# Designing a minibinder against a Fulvivirga Hsp20 protein

The target is an Hsp20/alpha crystallin family protein from Fulvivirga.

Target sequence: MRYDRDIKVVHEILKSVDINNTLNGGRSEPQIAIRKEGESYLLTARVPGVDILDLQVEILNGKVIVHHPMLFDSDSGILTVPQVVAAFPITNGIDYENIEARKVDERLEVRLPWNDLNKGYNRHIDINF

Starting binder sequence: DDKIEAIEFLIFSYREQEKLYKKVLKLIEKSSSKNKDKISKKIKKKMKDVESGFIKQIEKALQ

Folding the sequences together gives this model.
Amino acid sequence: MRYDRDIKVVHEILKSVDINNTLNGGRSEPQIAIRKEGESYLLTARVPGVDILDLQVEILNGKVIVHHPMLFDSDSGILTVPQVVAAFPITNGIDYENIEARKVDERLEVRLPWNDLNKGYNRHIDINF
Amino acid sequence: DDKIEAIEFLIFSYREQEKLYKKVLKLIEKSSSKNKDKISKKIKKKMKDVESGFIKQIEKALQ
């Protein structure tokens, strides 16, 4: 994650100001799941109380990361910190160039298609005498 | 098999959340902010809330 490696990013976070009262509103436990669908993994995420437009998907350090901003008070206003909602490793069996994300109603869907190595190769091998 | 993958996904997601919070806490300790102790305390509380939600999801997945 870019925030893990760059002191400049933390400095920008400390200066950011944005109030998001959804973090203080009732229960907002994330609802996340992974399942096999077709020849792919389908990651789903729903975060009650968080605007679906605030959910973001990035590929960082070989991982799919779903996150949204989280707000705290600071000296210069509100500190914005990313909150990871879900993460999934992009293994050698995943076709990382064709990972796609879409928003369906209030649910984020991330499709991670399998590559040829993960789909399997089945063939008969003839034995010659 | 599907339950194992679901639990592995939940554990992996929690570990990435924990890594991020630990990194942020470390960087906040190095900052010159007068409110860094208050911010760190709020982030640690948020970490505990996230952990509780994760445990709930694991228990539900095992049922």

All structures and outcomes here are computed, with the effects of substitutions inferred from modelled complexes rather than measured.

1. The first candidate makes two substitutions in the binder, Phe12→His and Ile39→Val, and is predicted to impair binding greatly. In the starting design, Phe12 on helix 1 lies against the target's Lys63, Ala87, Phe88 and Pro89, while Ile39 on helix 2 has no lasting contact. The candidate cannot be placed reliably on the target. A smaller, more polar ring plausibly suits this mostly nonpolar patch poorly, and the starting design remains the current lead.

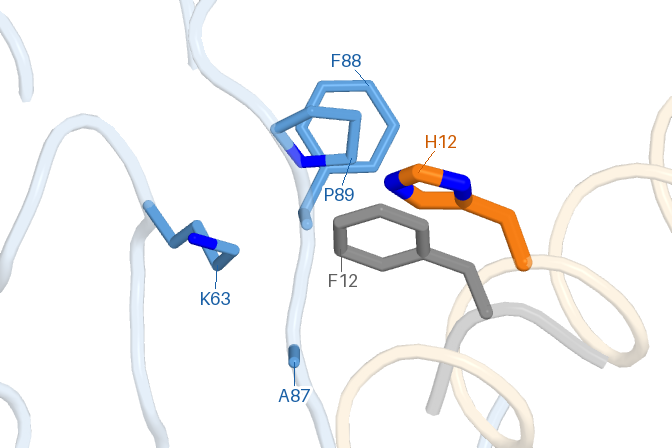
Phe12→His beside target Lys63, Ala87, Phe88 and Pro89, with the old side chain gray, the new one orange and target residues blue. Dashes in these pictures mark polar contacts in a single prediction; the discussion ignores those that don't recur across predictions.

2. Phe12→Trp with Lys19→Leu, both on helix 1, is predicted to impair binding severely. Lys19 has no consistent partner on the target, so suspicion falls on position 12. Tryptophan is aromatic like phenylalanine, but its double ring may be too bulky for the space by target Phe88 and Pro89. No dependable complex emerges to confirm this, and the pair is dropped.

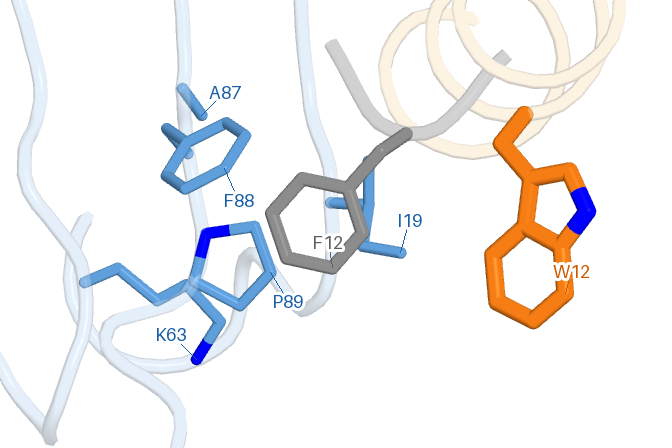
Phe12→Trp among target Ile19, Lys63, Ala87, Phe88 and Pro89.

3. Pairing Phe12→Trp with Val24→Ile is also predicted to impair binding greatly. Val24 on helix 1 only grazes target Val81 in the current lead, and the candidate's placement is too uncertain to show new contacts. It is discarded. Two similar results with different partner substitutions point toward the tryptophan, although neither isolates it.

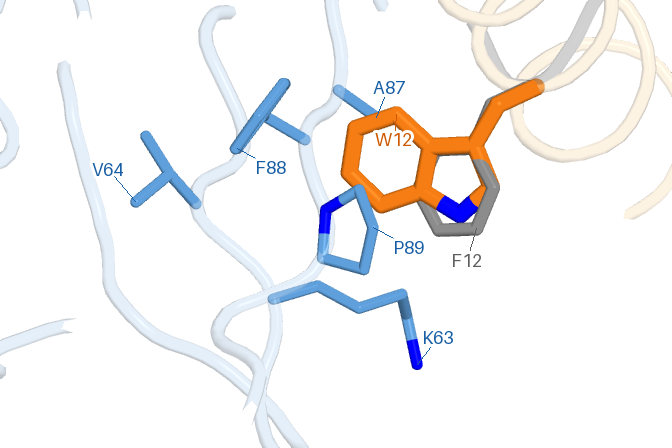
Phe12→Trp overlaid near target Lys63, Val64, Ala87, Phe88 and Pro89.

4. Gln17→Asn and Gly53→Phe together are predicted to improve binding greatly. On helix 1, the shorter Asn17 keeps glutamine's packing and backbone hydrogen bond with target Val84 and adds a hydrogen bond to target Gln83. On helix 2, Gly53 hardly reaches target Glu29, whereas Phe53 covers the target's Glu29, Pro30 and Ile32, probably burying nonpolar surface. The binder also shifts: its Ile11, Glu16 and Phe54 meet target Val10, Ile65 and Ile32 respectively, while its Phe9 leaves target Phe88 and its Leu27 leaves target Val10. Either substitution could drive the gain, and this candidate becomes the current lead.

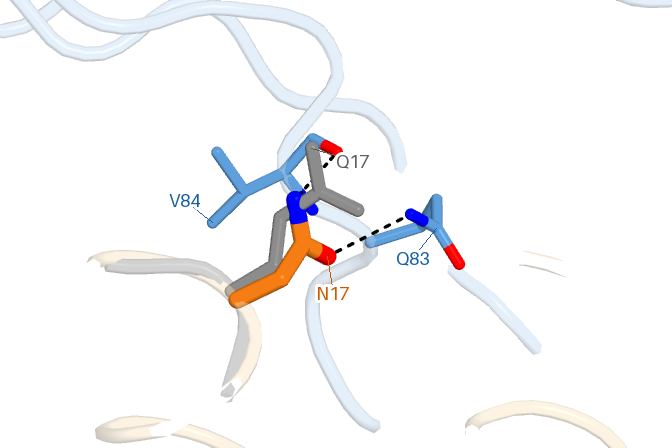
Gln17→Asn with target Gln83 and Val84.

5. Next come Ser13→Ile and Glu59→Tyr, which are predicted to impair binding sharply. Ser13 on helix 1 sits against target Ala86 and hydrogen-bonds to the backbone of target Ala87; Glu59 on helix 2 makes no regular contact. Isoleucine cannot form that bond, and its branched side chain may crowd the target strand. This remains an inference, since the candidate has no reliable bound arrangement. The current lead stands.

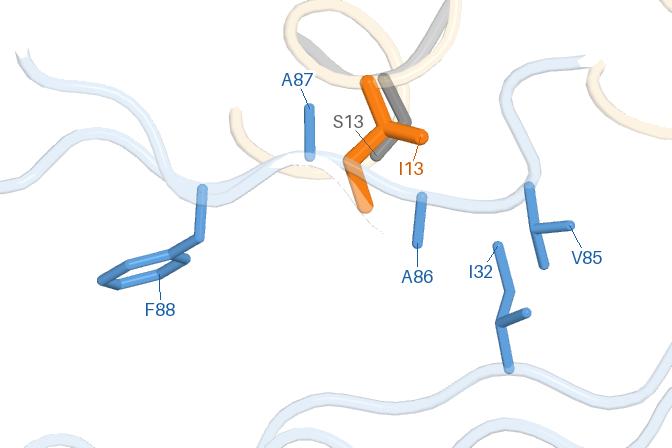
Ser13→Ile overlaid near target Ile32, Val85, Ala86, Ala87 and Phe88.

6. With Ser13→Leu and Phe53→Tyr, predicted binding is greatly impaired. The model finds no convincing placement, and neither substitution is kept. Once more, a larger nonpolar residue removes the serine hydroxyl that bonds to target Ala87. Tyrosine also adds a hydroxyl to the ring lying on target Glu29, Pro30 and Ile32, so position 13 need not be the only cause.

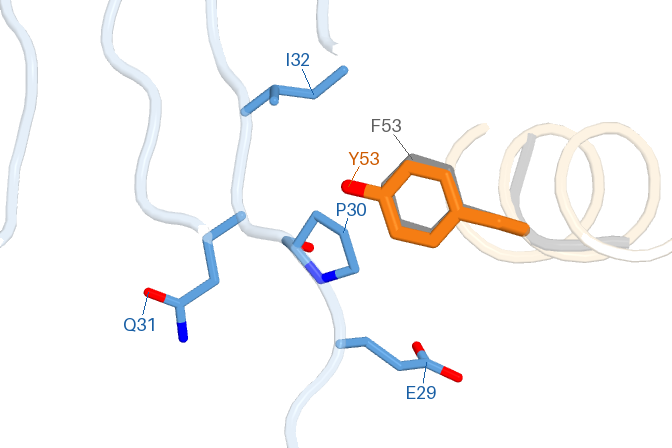
Phe53→Tyr overlaid near target Glu29, Pro30, Gln31 and Ile32.

7. The combination of Phe9→His and Phe12→Val is predicted to impair binding severely. In the current lead, Phe9 on helix 1 nestles among target Ile32, Ala33, Ile34, Leu43, Ala86 and Ala87, with binder Phe12 one turn along. Making one ring polar and replacing the other with a short side chain probably strips away much of the hydrophobic contact. The candidate yields no trustworthy complex and is set aside.

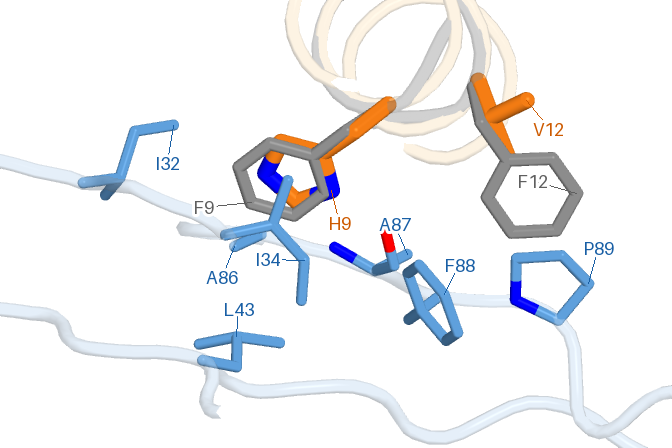
Phe9→His and Phe12→Val overlaid near target Ile32, Ile34, Leu43 and Ala86 through Pro89.

8. Leu10→Asp and Leu20→Ile, both on helix 1, are predicted to impair binding greatly. Leu10 rests on target Ile32 and Leu20 on target Pro82; where their replacements would lie is uncertain. Aspartate would bring a charge to a nonpolar contact, and both new residues favor a helix less than leucine does. Either effect could matter, and both leucines stay.

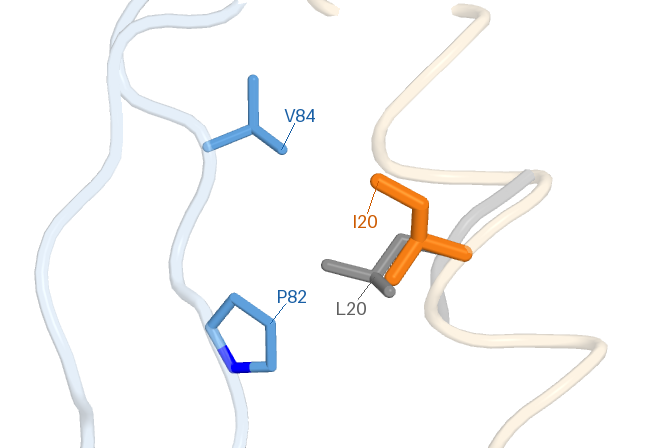
Leu20→Ile overlaid near target Pro82 and Val84.

9. This candidate carries Asn35→Asp and Lys56→Arg and is predicted to improve binding. In the loop between the binder's helices, Asn35 only brushes target Ser74 and Asp75. Asp35 settles against both and hydrogen-bonds to the backbone of Asp75, apparently tolerating the nearby like charge. On helix 2, Arg56 preserves lysine's salt bridge to target Glu29. The visible gain is in the loop, but the two effects are not separated, and both substitutions enter the current lead.

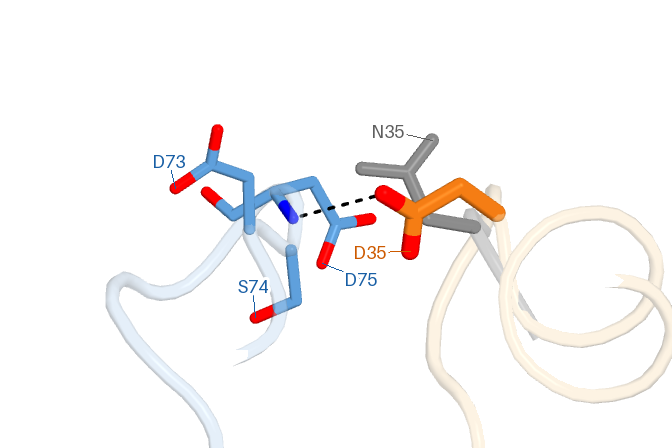
Asn35→Asp with target Asp73, Ser74 and Asp75.

10. Introducing Leu10→Lys and Arg56→Asn is predicted to impair binding. Lys10 keeps little of leucine's contact with target Ile32, and the short, neutral Asn56 cannot form the salt bridge to target Glu29. The binder shifts, and its Phe53 also loses target Ile32. Lost packing and lost charge pairing probably both contribute, so the current lead is retained.

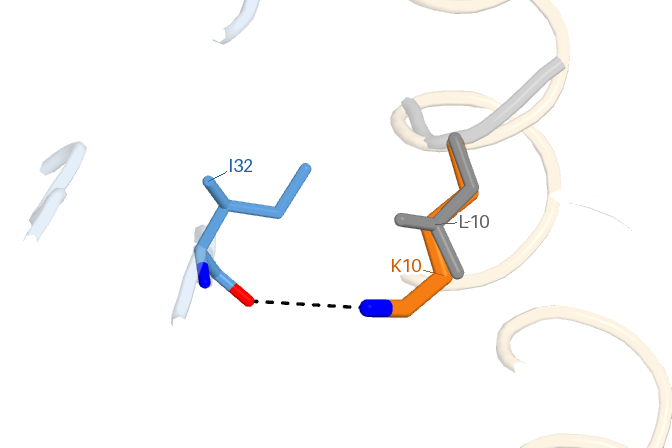
Leu10→Lys beside target Ile32.

11. Lys26→Glu with Lys46→His is predicted to improve binding. On helix 2, Lys46 lies against target Met70; His46 keeps that contact, reaches target Phe72 and hydrogen-bonds to target Gln83. A ring that can both pack and bond seems suited to this mixed surface. Meanwhile binder Tyr21 moves from target Met70 to Val81, and binder Lys42 comes off target Phe72. Position 26 on helix 1 has no stable target contact before or after, though an indirect contribution is possible. The candidate takes over as the current lead.

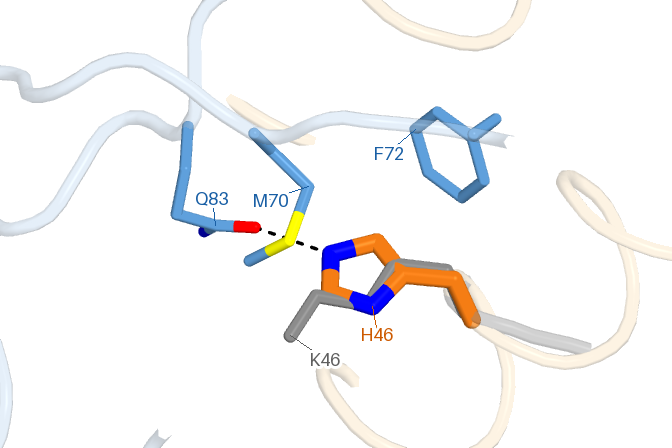
Lys46→His with target Met70, Phe72 and Gln83.

12. Leu10→Phe and Ile39→Leu leave predicted binding about the same. Phe10 contacts target Ile32 as leucine does, suggesting room for a larger nonpolar group. Binder Ile39, which by now lies against target Phe72 and Leu79, gives way to a leucine touching target Ser74 and Leu79. The exchange brings no clear advantage and is not adopted.

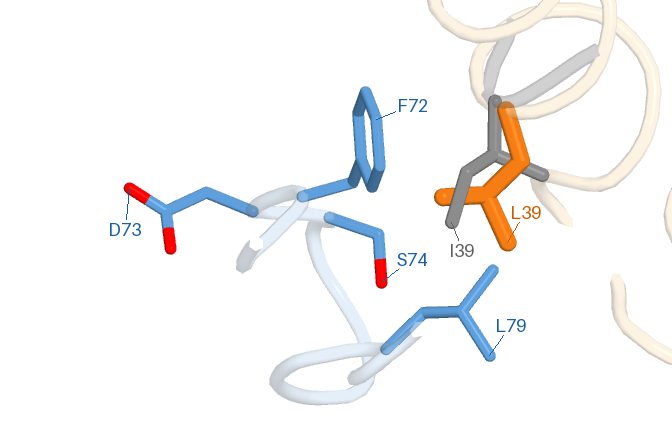
Ile39→Leu among target Phe72, Asp73, Ser74 and Leu79.

13. Asp35→Asn, combined with Phe53→Arg, is predicted to impair binding. In the current lead, Asp35 hydrogen-bonds to target Ser74 and Ser76 and to the backbone of Asp75 and Ser76. Asparagine loses this network. Arg53 still lies on target Glu29 and Pro30, as Phe53 now does, while binder Phe9 regains target Phe88 and binder Gln57 bonds to the backbone of target Pro30. The lost loop bonds are the likelier cause, though arginine may contribute, and the candidate is dropped.

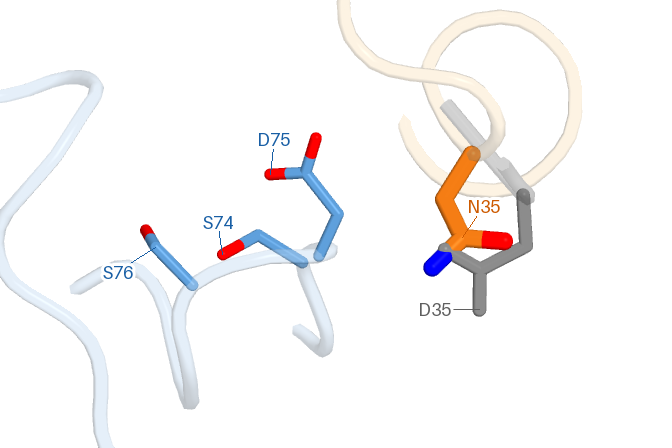
Asp35→Asn with target Ser74, Asp75 and Ser76.

14. With Ile39→Leu and Ile43→Val, both on helix 2, predicted binding is essentially unchanged. Leu39 again trades target Phe72 for Ser74 while keeping Leu79. Val43, a carbon smaller than isoleucine, still reaches target Phe72. This patch appears to accept modest changes in aliphatic shape, and the current lead stays.

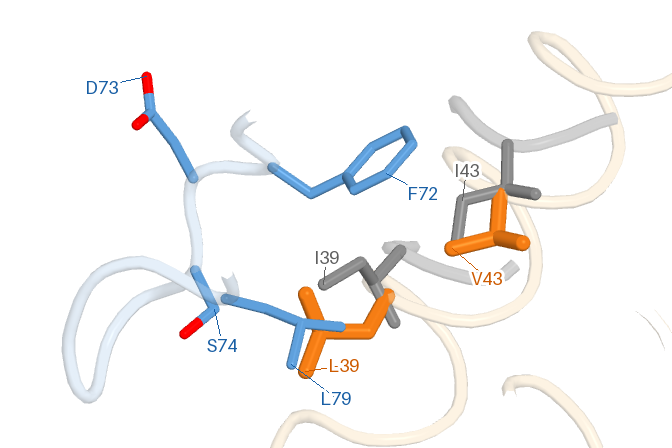
Ile39→Leu and Ile43→Val with target Phe72, Asp73, Ser74 and Leu79.

15. Ile28→Leu alongside Ile43→Val makes little difference to predicted binding. On helix 1, Leu28 rests against target Leu79, which Ile28 only skims, and Val43 maintains the contact with target Phe72. A closer contact in a model need not bring a net gain, and neither substitution is carried forward.

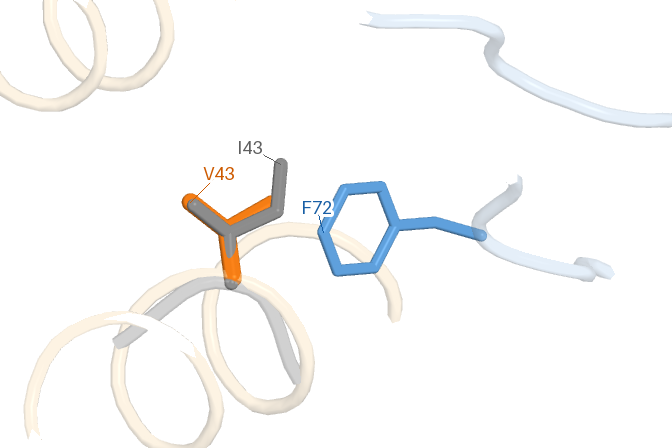
Ile43→Val beside target Phe72.

16. Combining Leu10→Phe with Ile43→Val is predicted to neither improve nor impair binding appreciably. The two positions keep their respective target partners, Ile32 and Phe72. As in the earlier pairings, nonpolar character seems to matter more here than exact size. The current lead is unchanged.

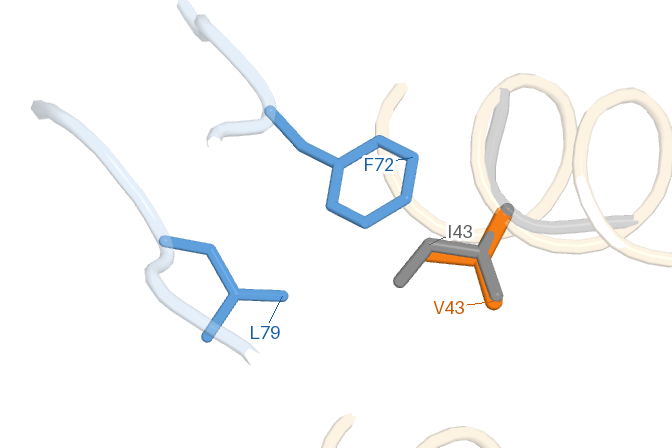
Ile43→Val with target Phe72 and Leu79.

17. Glu5→Asp and Ser33→Glu hold predicted binding roughly level. On helix 1, the shorter Asp5 keeps the salt bridge to target Lys36 but loses the hydrogen bond to target Tyr41. In the loop, Glu33 bonds to target Ser76, which Ser33 scarcely reaches, yet binder Asp35 loses its bonds to target Ser74 and Ser76. Gains and losses may offset each other, and the pair is not kept.

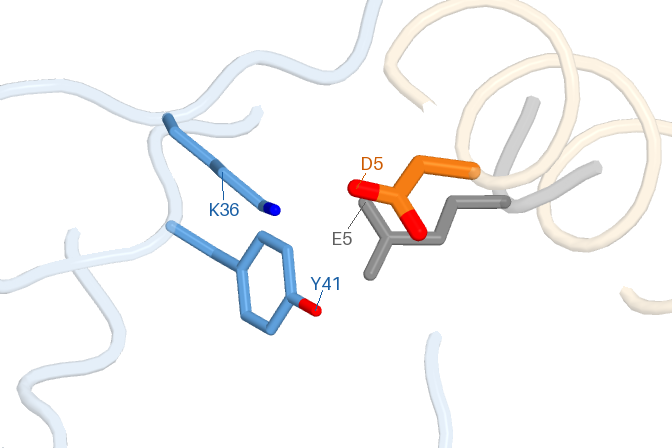
Glu5→Asp with target Lys36 and Tyr41.

18. Phe12→Ile with Phe53→Ala is predicted to impair binding. Ile12 retains target Ala87 and Pro89 but loses Lys63 and Phe88, while Ala53 gives up target Pro30 and hardly meets Glu29. Binder Asn17 and Tyr21 lose their hydrogen bonds to target Gln83, and binder Phe54 leaves target Ile32. New contacts from binder Phe9 to target Phe88 and binder Glu16 to target Val84 apparently cannot compensate for the smaller side chains. The current lead holds.

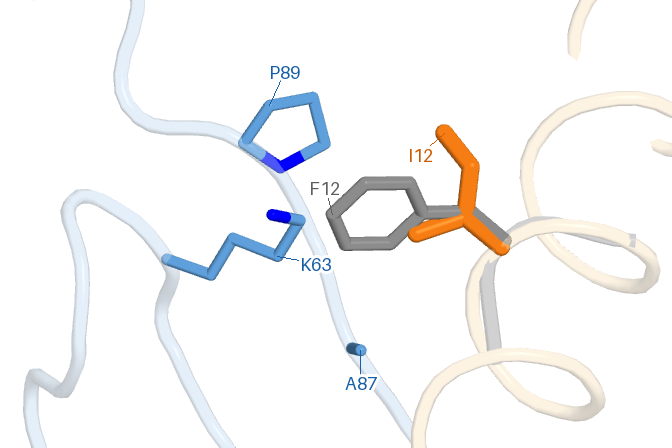
Phe12→Ile with target Lys63, Ala87 and Pro89.

The best design overall is candidate 11, which carries Gln17→Asn, Lys26→Glu, Asn35→Asp, Lys46→His, Gly53→Phe and Lys56→Arg. Its interface is modelled with confidence, and it is predicted to bind far better than the starting design.

Final binder sequence: DDKIEAIEFLIFSYRENEKLYKKVLELIEKSSSKDKDKISKKIKKHMKDVESFFIRQIEKALQ

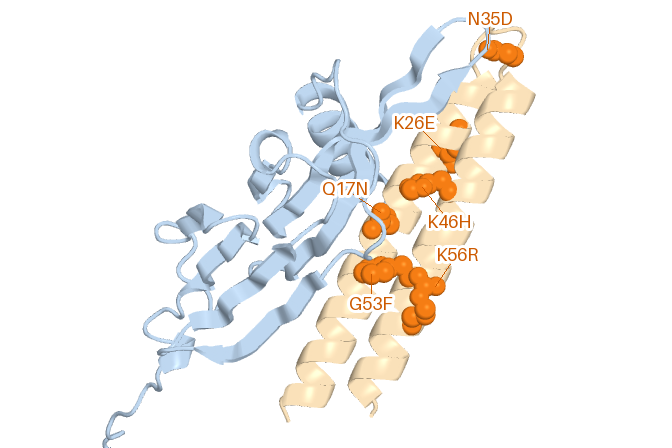
The final complex, with the target pale blue, the binder pale orange and side chains that differ from the start as orange spheres.

Against this target, the predictions favor a hydrophobic center on binder helix 1, with Phe9 and Phe12 covering the target strands around Ile32 and Ala86 through Pro89. Every candidate replacing Phe12 fares worse, whether with histidine, tryptophan, valine or isoleucine, although each also carries a second substitution. Binder position 10 accepts leucine or phenylalanine. Small polar side chains suit the positions that meet the target backbone, as with Ser13 and Asn17.

Elsewhere on the binder, the predictions favor Asp35 to hydrogen-bond with the target's Ser74 to Ser76 turn, His46 to span target Met70, Phe72 and Gln83, and Phe53 to cover target Glu29 and Pro30. Each of these arrives with a partner substitution, so its individual share is inferred. An acidic residue at binder position 5 and a basic one at 56 complement target Lys36 and Glu29, while binder positions 28, 39 and 43 tolerate similar aliphatic side chains without clear gain. The modelled results argue against polar or charged residues at binder positions 9 and 10, bulky nonpolar ones at 13, replacing the phenylalanines at 12 and 53, and removing the positive charge at 56.